Minibinder edits against a Desulfoluna acyl carrier protein

Target, acyl carrier protein from Desulfoluna: MTVLGKIQATLADILDVDAENIGTETYLFRDLDVESIDLLELAVSLSSEFNIDVNDDEVFLKTLRVYLSEPGDHITDTRAYLMEKYPYLTASRVDEILADQEGGPVLKVKDIADYVTWRSDAA

Starting binder, 87 residues: SPISPAEAKYIRAFLRKFKQELKRARENGEDGDAVFERLEAGFRRAFRNGGRDISVADFVPDDLDEEDERIARRAFRRLLARYEDYF

A model of the two together, with the target as the first chain:
Amino acid sequence: MTVLGKIQATLADILDVDAENIGTETYLFRDLDVESIDLLELAVSLSSEFNIDVNDDEVFLKTLRVYLSEPGDHITDTRAYLMEKYPYLTASRVDEILADQEGGPVLKVKDIADYVTWRSDAA
Amino acid sequence: SPISPAEAKYIRAFLRKFKQELKRARENGEDGDAVFERLEAGFRRAFRNGGRDISVADFVPDDLDEEDERIARRAFRRLLARYEDYF
């Protein structure tokens, strides 16, 4: 089973929903209405299933909204900063996030898959 | 260090029980934030006393052997170390 497939199955199990309703572009918050307790269970599941150390702030973009609502007076290239802070995000995904941020929380299933892949390679 | 599959089993069982208790309380008209604070306070108090006072059987099936009980207790301590980032 692929990394994405395992994450889809884990989310479906946590949320008690049909995995067929979870795709790469599915928003965790906007589409699945996840709560903090679901994210904690997901972090634990990712750590054990993939044998990785999960940094919860990194994987769930916890500080991203605060950062983007106050673009730093000393930050001249927000795109480059986000790519440095979240190395698992592609340039295309960062561009998408910057265009999407006013719609609410931006975290998608594909971001979780990319994080896991990145952490697994760095291990 | 990564969370083991055995530890994850116990953490997930606890979190699902906790989620069910929150859902039940909300259905009964309780303020969800107040219920959450009460459950969190009770949980932290039990673990602050060294974790030895918490009954694993309250969160997982009966009949755990000694090794599984040790794993469950360690899992709960690891859960607490992570918990405050979420609540």
């Amino acid at each position: 089973m692929t990394v994405l497939g395992k994450i889809q199955a884990t989310l479906a199990d946590i949320l008690d929903v049909d995995a067929e309703n979870i795709g790469t572009e599915t928003y965790l918050f906007r589409d699945l209405d996840v709560e903090s307790i679901d994210l904690l269970e997901l972090a634990v599941s990712l750590s054990s299933e993939f044998n990785i150390d999960v940094n919860d702030d990194e994987v769930f973009l916890k500080t991203l909204r605060v950062y983007l609502s106050e673009p730093g007076d000393h930050i001249t290239d927000t795109r480059a900063y986000l790519m440095e802070k979240y190395p698992y995000l592609t340039a295309s995904r960062v561009d998408e996030i910057l265009a999407d941020q006013e719609g609410g929380p931006v975290l998608k299933v594909k971001d979780i898959a990319d994080y896991v892949t990145w952490r697994s390679d760095a291990a | 260090s990564p969370i083991s599959p055995a530890e994850a089993k116990y953490i997930r069982a606890f979190l699902r029980k906790f989620k069910q208790e929150l859902k039940r309380a909300r259905e009964n008209g309780e303020d969800g934030d107040a219920v959450f604070e009460r459950l969190e306070a009770g949980f932290r108090r039990a673990f602050r006393n060294g974790g030895r006072d918490i009954s694993v059987a309250d969160f997982v099936p009966d009949d755990l052997d000694e090794e599984d009980e040790r794993i469950a207790r360690r899992a709960f301590r690891r859960l607490l170390a992570r918990y405050e980032d979420y609540f």

The site was largely helical, with target Ile37, Leu40 and Val44 forming a hydrophobic patch among the acidic Asp13, Glu35, Asp38, Glu41 and Asp56. The binder met it with helices 1 and 3 and both chain ends. All structures and binding changes here were computed predictions, not measurements. Each variant was compared with the template, the best design up to that point.

1. Predicted affinity following R82L, D85A and Y86F was about unchanged. In helix 3, Leu82 gave up arginine's salt bridge to target Asp56. Phe86, lacking tyrosine's hydroxyl, lost a hydrogen bond to that aspartate but still packed against target Leu39, Leu40 and Phe60. Ala85 kept the hydrogen bond to target Lys62, which needed only its backbone.

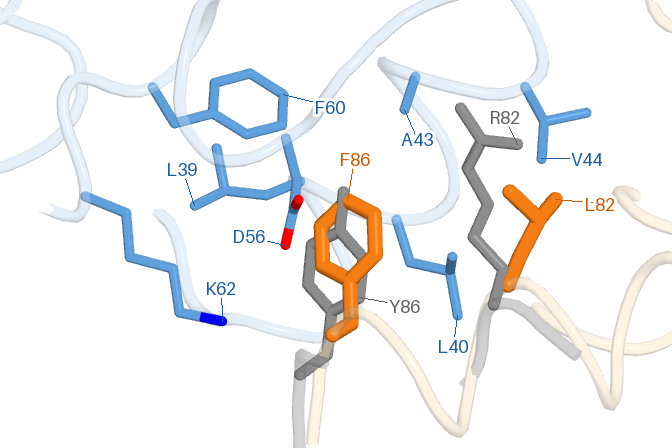
Y86F and R82L near target Leu40, Asp56 and Phe60, with old side chains gray, new ones orange and target residues blue. Only one of the repeated predictions is pictured each time, with dashes for its possible hydrogen bonds; only those that persist from model to model count as bonds in the text.

2. The modelled grip of the P2T, L15M, K19V variant loosened sharply. Binder Pro2 had rested on target Asn51 and Ile52, Leu15 on Ile37, Leu40 and Glu41, and Lys19 had paired with Asp38. Valine could not supply that charge, but without a reliable pose the loss could not be traced.

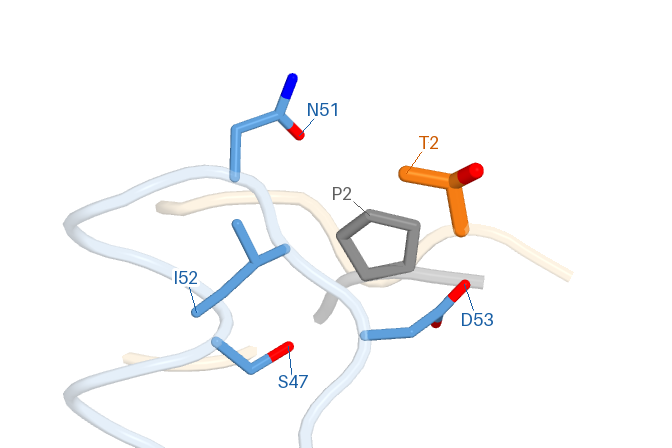
P2T laid onto the template's pose, near target Asn51 and Ile52.

3. Carrying P2M, R82F and F87Y, the binder was expected to attach far less firmly. The pose shifted, with Met2 lying along target Asp53, Val54 and Asn55. Phe82 packed on target Leu40 in place of the Asp56 salt bridge, and Tyr87 only grazed Ile37. New backbone hydrogen bonds at the binder's N-terminus apparently did not compensate.

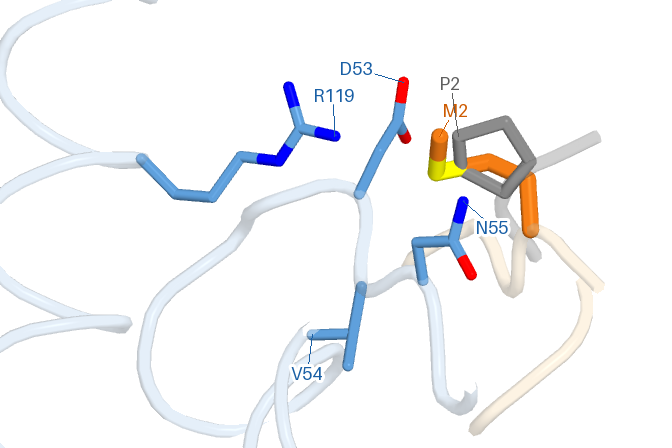
P2M near target Asp53, Val54 and Asn55, with the old binder laid onto the new pose.

4. Computed affinity after A81P and D85A stayed about level. Position 81 in helix 3 made no lasting contact with either side chain. Ala85 lost the backbone hydrogen bond to target Lys62, suggesting that this bond mattered little.

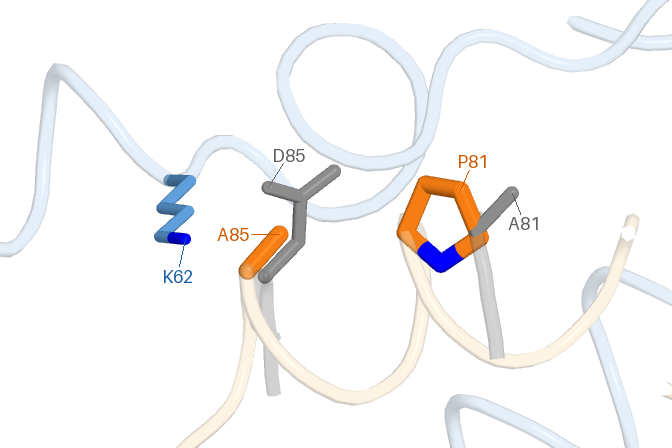
D85A and A81P with target Lys62.

5. With S1W, L15E and F18S, the predicted grip loosened greatly. Binder Ser1 had bonded through its backbone to target Asp53, while Leu15 and Phe18 had covered Ile37. No dependable pose emerged. A glutamate at 15 would have faced hydrophobic residues and the like-charged target Glu41, a plausible penalty that was not tested alone.

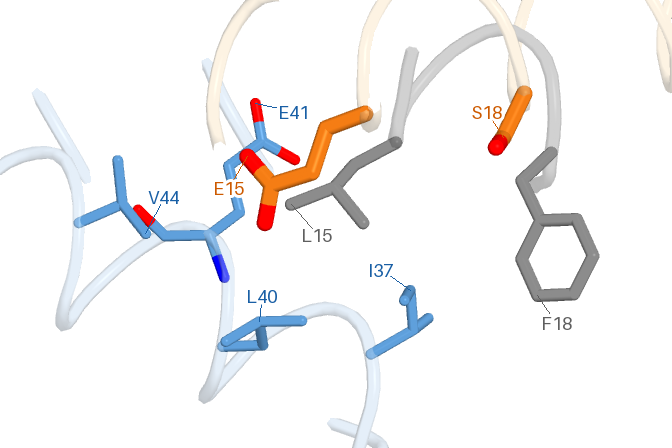
L15E and F18S near target Ile37, Leu40 and Glu41.

6. Carrying E37D, E69R and R70E, the binder was predicted to attach more firmly. These positions, in binder helices 2 and 3, had no steady contact with the target before or after, so contacts did not explain the gain. This variant became the template.

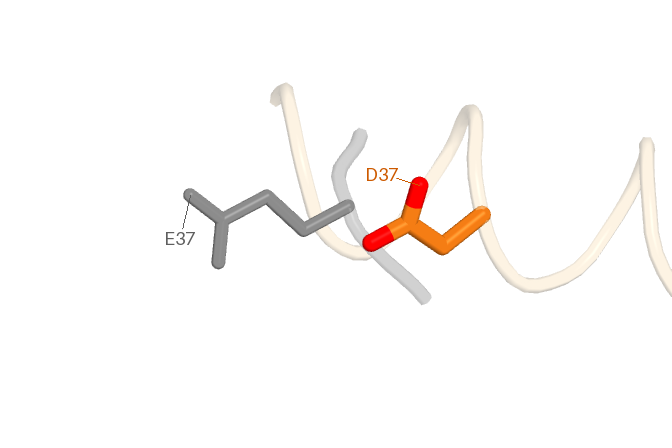
E37D, with the old binder laid onto the new pose and no target residue close enough to draw.

7. Predicted affinity following I3L, R82L and D85A fell. Leu3, in the N-terminal loop, reproduced isoleucine's contacts with target Val44 and Ser47. Leu82 lost arginine's packing on target Leu40, its hydrogen bond to the Val54 backbone and its salt bridge to Asp56. Ala85 let go of target Lys62, and binder Tyr86 lost its hydrogen bond to Asp56, leaving that charge poorly partnered.

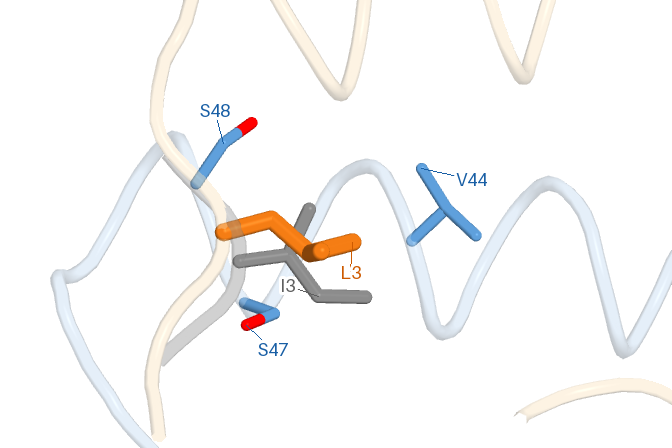
I3L near target Val44, Ser47 and Ser48.

8. The computed grip of the R12Q, L15G, L22R variant loosened severely. In helix 1, Arg12 had formed salt bridges with target Asp13 and Glu41 and a hydrogen bond with Ser45, whereas neutral Gln12 only brushed Glu41. Gly15 had no side chain to cover the hydrophobic patch. A new salt bridge from Arg22 to target Glu35 seemed too little to offset these losses.

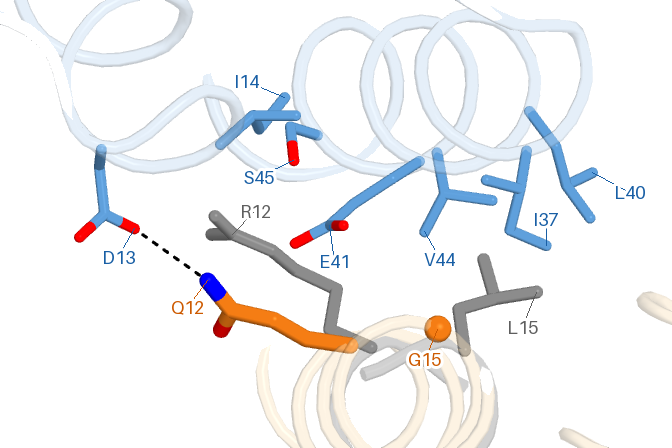
R12Q and L15G near target Asp13, Ile37, Leu40 and Glu41.

9. With I3L, R44E and D85A, the binder was expected to attach about as firmly as the template. Leu3 again matched isoleucine, Ala85 kept its backbone bond to target Lys62, and binder position 44 stayed clear of the interface. Variant 7 differed only in carrying R82L instead of R44E, which pointed to R82L as its likely weakness.

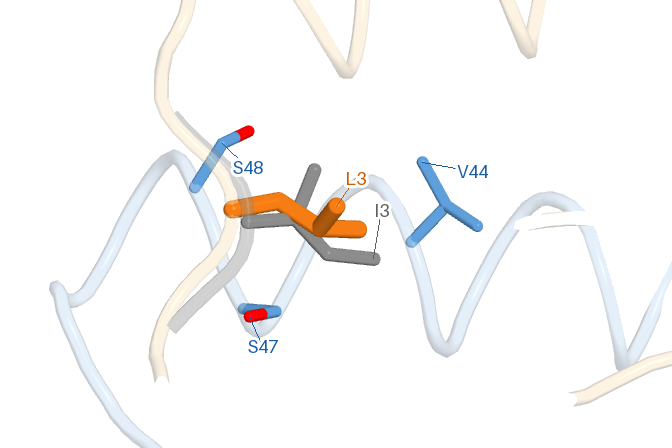
I3L beside target Val44 and Ser47.

10. Modelled affinity following F18Q, A81P and D85A rose. Gln18 in helix 1 largely gave up phenylalanine's packing on target Ile37, Ala85 only grazed Lys62, and Pro81 made no steady contact. Elsewhere, binder Arg16 gained contacts with target Asp13 and Tyr83 settled on Leu40, while Arg82 lost some contacts. A81P and D85A had been neutral in variant 4, hinting at F18Q, but the template had changed since then. This variant became the template.

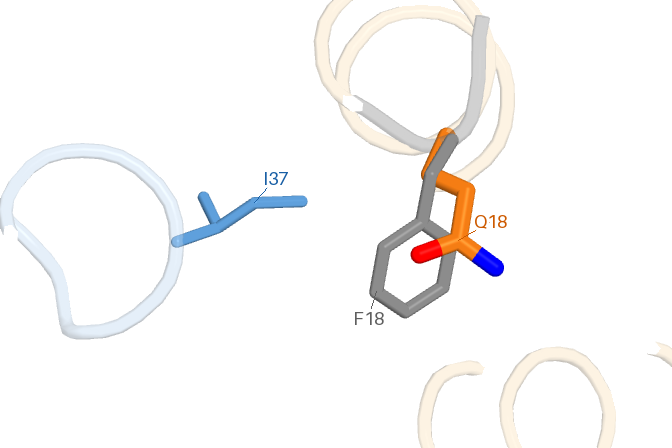
F18Q beside target Ile37.

11. The predicted grip of the R82N, F87M variant loosened. Asn82, short and uncharged, could not replace the salt bridge to target Asp56. At the C-terminus, Phe87 had packed on target Ser36 and Ile37, whereas flexible Met87 found no steady contact. Either loss could have been responsible.

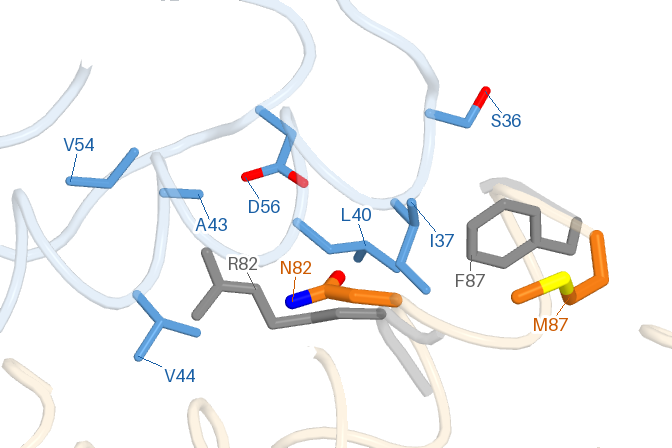
R82N and F87M near target Ser36, Ile37 and Asp56.

12. Carrying L15A, R16K and Y86L, the binder was predicted to attach much less firmly. Ala15 no longer reached target Leu40. Leu86 still packed there but lost tyrosine's contacts with Leu39, Asp56 and Phe60. Lys16 kept the salt bridges to target Asp13 and Glu41, so the two smaller hydrophobic side chains were the likelier cause.

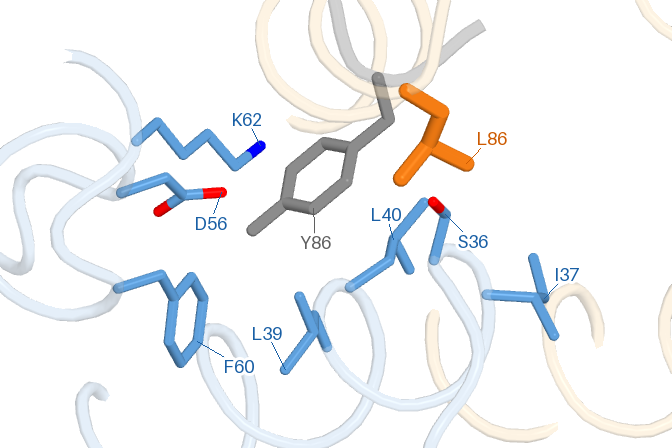
Y86L near target Leu39, Leu40, Asp56 and Phe60.

13. Computed affinity after I3L and G32D was higher. Leu3 retained the packing on target Val44 and Ser47 and the backbone bond to Ser47, while Asp32 in helix 2 made no steady contact. The contacts offered no explanation, and I3L had brought no gain in variants 7 and 9. Both edits entered the template.

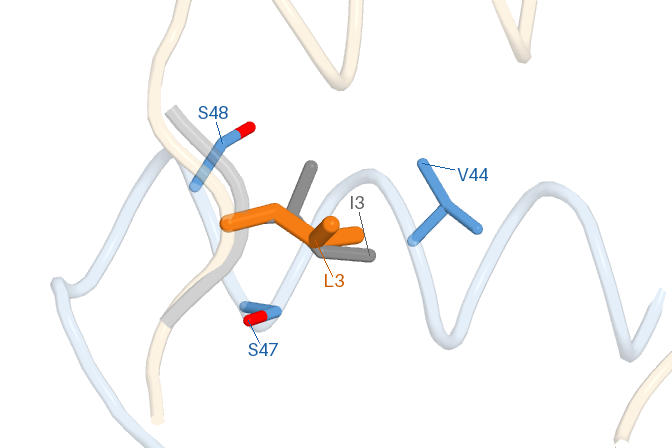
I3L with target Val44, Ser47 and Ser48.

14. With P5Y, L15M and Q18L, the modelled grip loosened sharply. In helix 1, Tyr5 only skimmed target Ser48, as proline had, Met15 touched the same residues as leucine, and Leu18 restored packing on target Ile37. The contacts did not account for the drop, though methionine may have fitted less snugly than branched leucine.

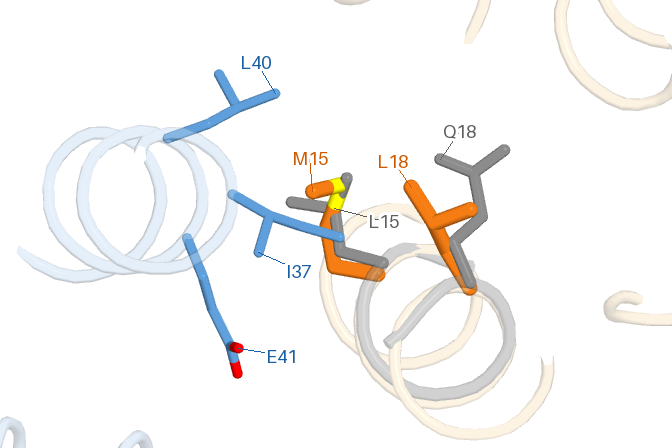
L15M and Q18L near target Ile37, Leu40 and Glu41.

15. Carrying P2L, I11E and L22R, the binder was expected to attach far less firmly. Leu2 kept proline's contacts and added target Asp53, but binder Ser1 and Leu3 lost their backbone bonds to Asp53 and Ser47, perhaps because the loop was less rigid. Glu11 put a charge against hydrophobic target Val44, where isoleucine had packed. Arg22 found no partner this time.

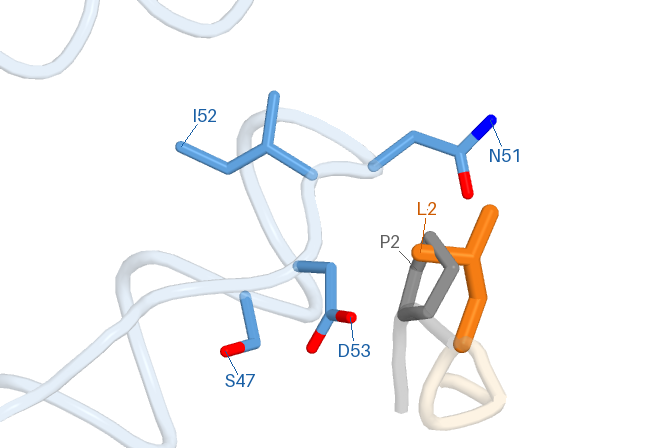
P2L near target Asn51, Ile52 and Asp53.

16. Predicted affinity following R82L, E84R and Y86F was lower. Leu82 and Phe86 removed the salt bridge and hydrogen bond to target Asp56, while Arg84 made no steady contact. The same pair had been tolerated in variant 1, so its cost may have depended on the template or the accompanying edit.

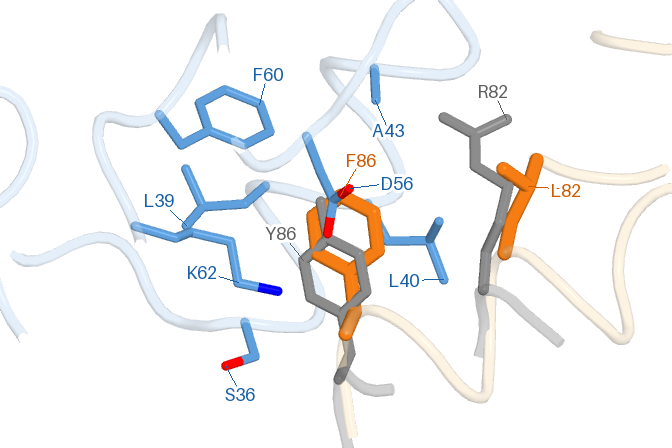
Y86F and R82L near target Leu40, Asp56 and Phe60.

17. The computed grip of the L3Q, R16K, R26L variant loosened greatly. The binder took a different pose, in which none of these positions held the target. Gone were Leu3's packing on target Val44 and Ser47, Arg16's salt bridges to Asp13 and Glu41, and Arg26's to Glu35. Lysine had kept those bridges at 16 in variant 12, making the other two edits more suspect.

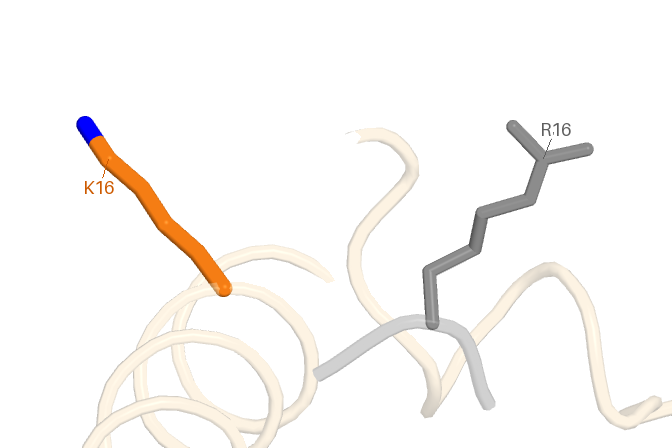
R16K, with the old binder laid onto the new pose and no target residue near enough to draw.

The best design was variant 13, which carried I3L, F18Q, G32D, E37D, E69R, R70E, A81P and D85A. It had a confidently modelled interface and was predicted to bind far better than the starting binder.

Final binder: SPLSPAEAKYIRAFLRKQKQELKRARENGEDDDAVFDRLEAGFRRAFRNGGRDISVADFVPDDLDEEDREIARRAFRRLLPRYEAYF

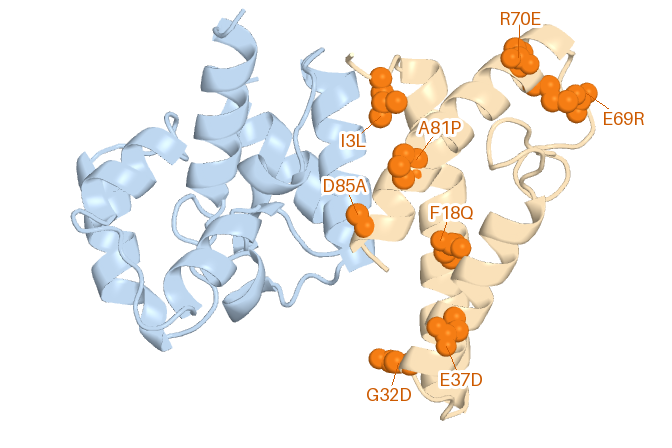
The final complex, with the target pale blue, the binder pale orange and side chains that differ from the start as orange spheres.

The predictions favored a hydrophobic center bordered by positive charge, although edits always came in groups and individual roles were inferred. Binder Leu15 covered target Ile37 and Leu40, and every variant replacing it fared far worse. Target Val44 was best met by Ile11 and by leucine or isoleucine at 3, with Pro2 against Asn51 and Ile52. At the other end of the binder, the models favored an aromatic ring at 86 and Phe87, with Leu79 and Tyr83 on target Leu40.

Around this patch, the favored designs paired binder Arg12 and Arg16 with target Asp13 and Glu41, Lys19 with Asp38, Arg26 with Glu35, and Arg82 and the Tyr86 hydroxyl with Asp56. Positions 18 and 85 needed neither a ring nor an acid, respectively, and the gains came without any new contact from the edited side chains. The predictions argued against smaller side chains at 15 or 86, polar or acidic ones at 3, 11 or 15, replacing Pro2, and removing the positive charges that faced the target's acids.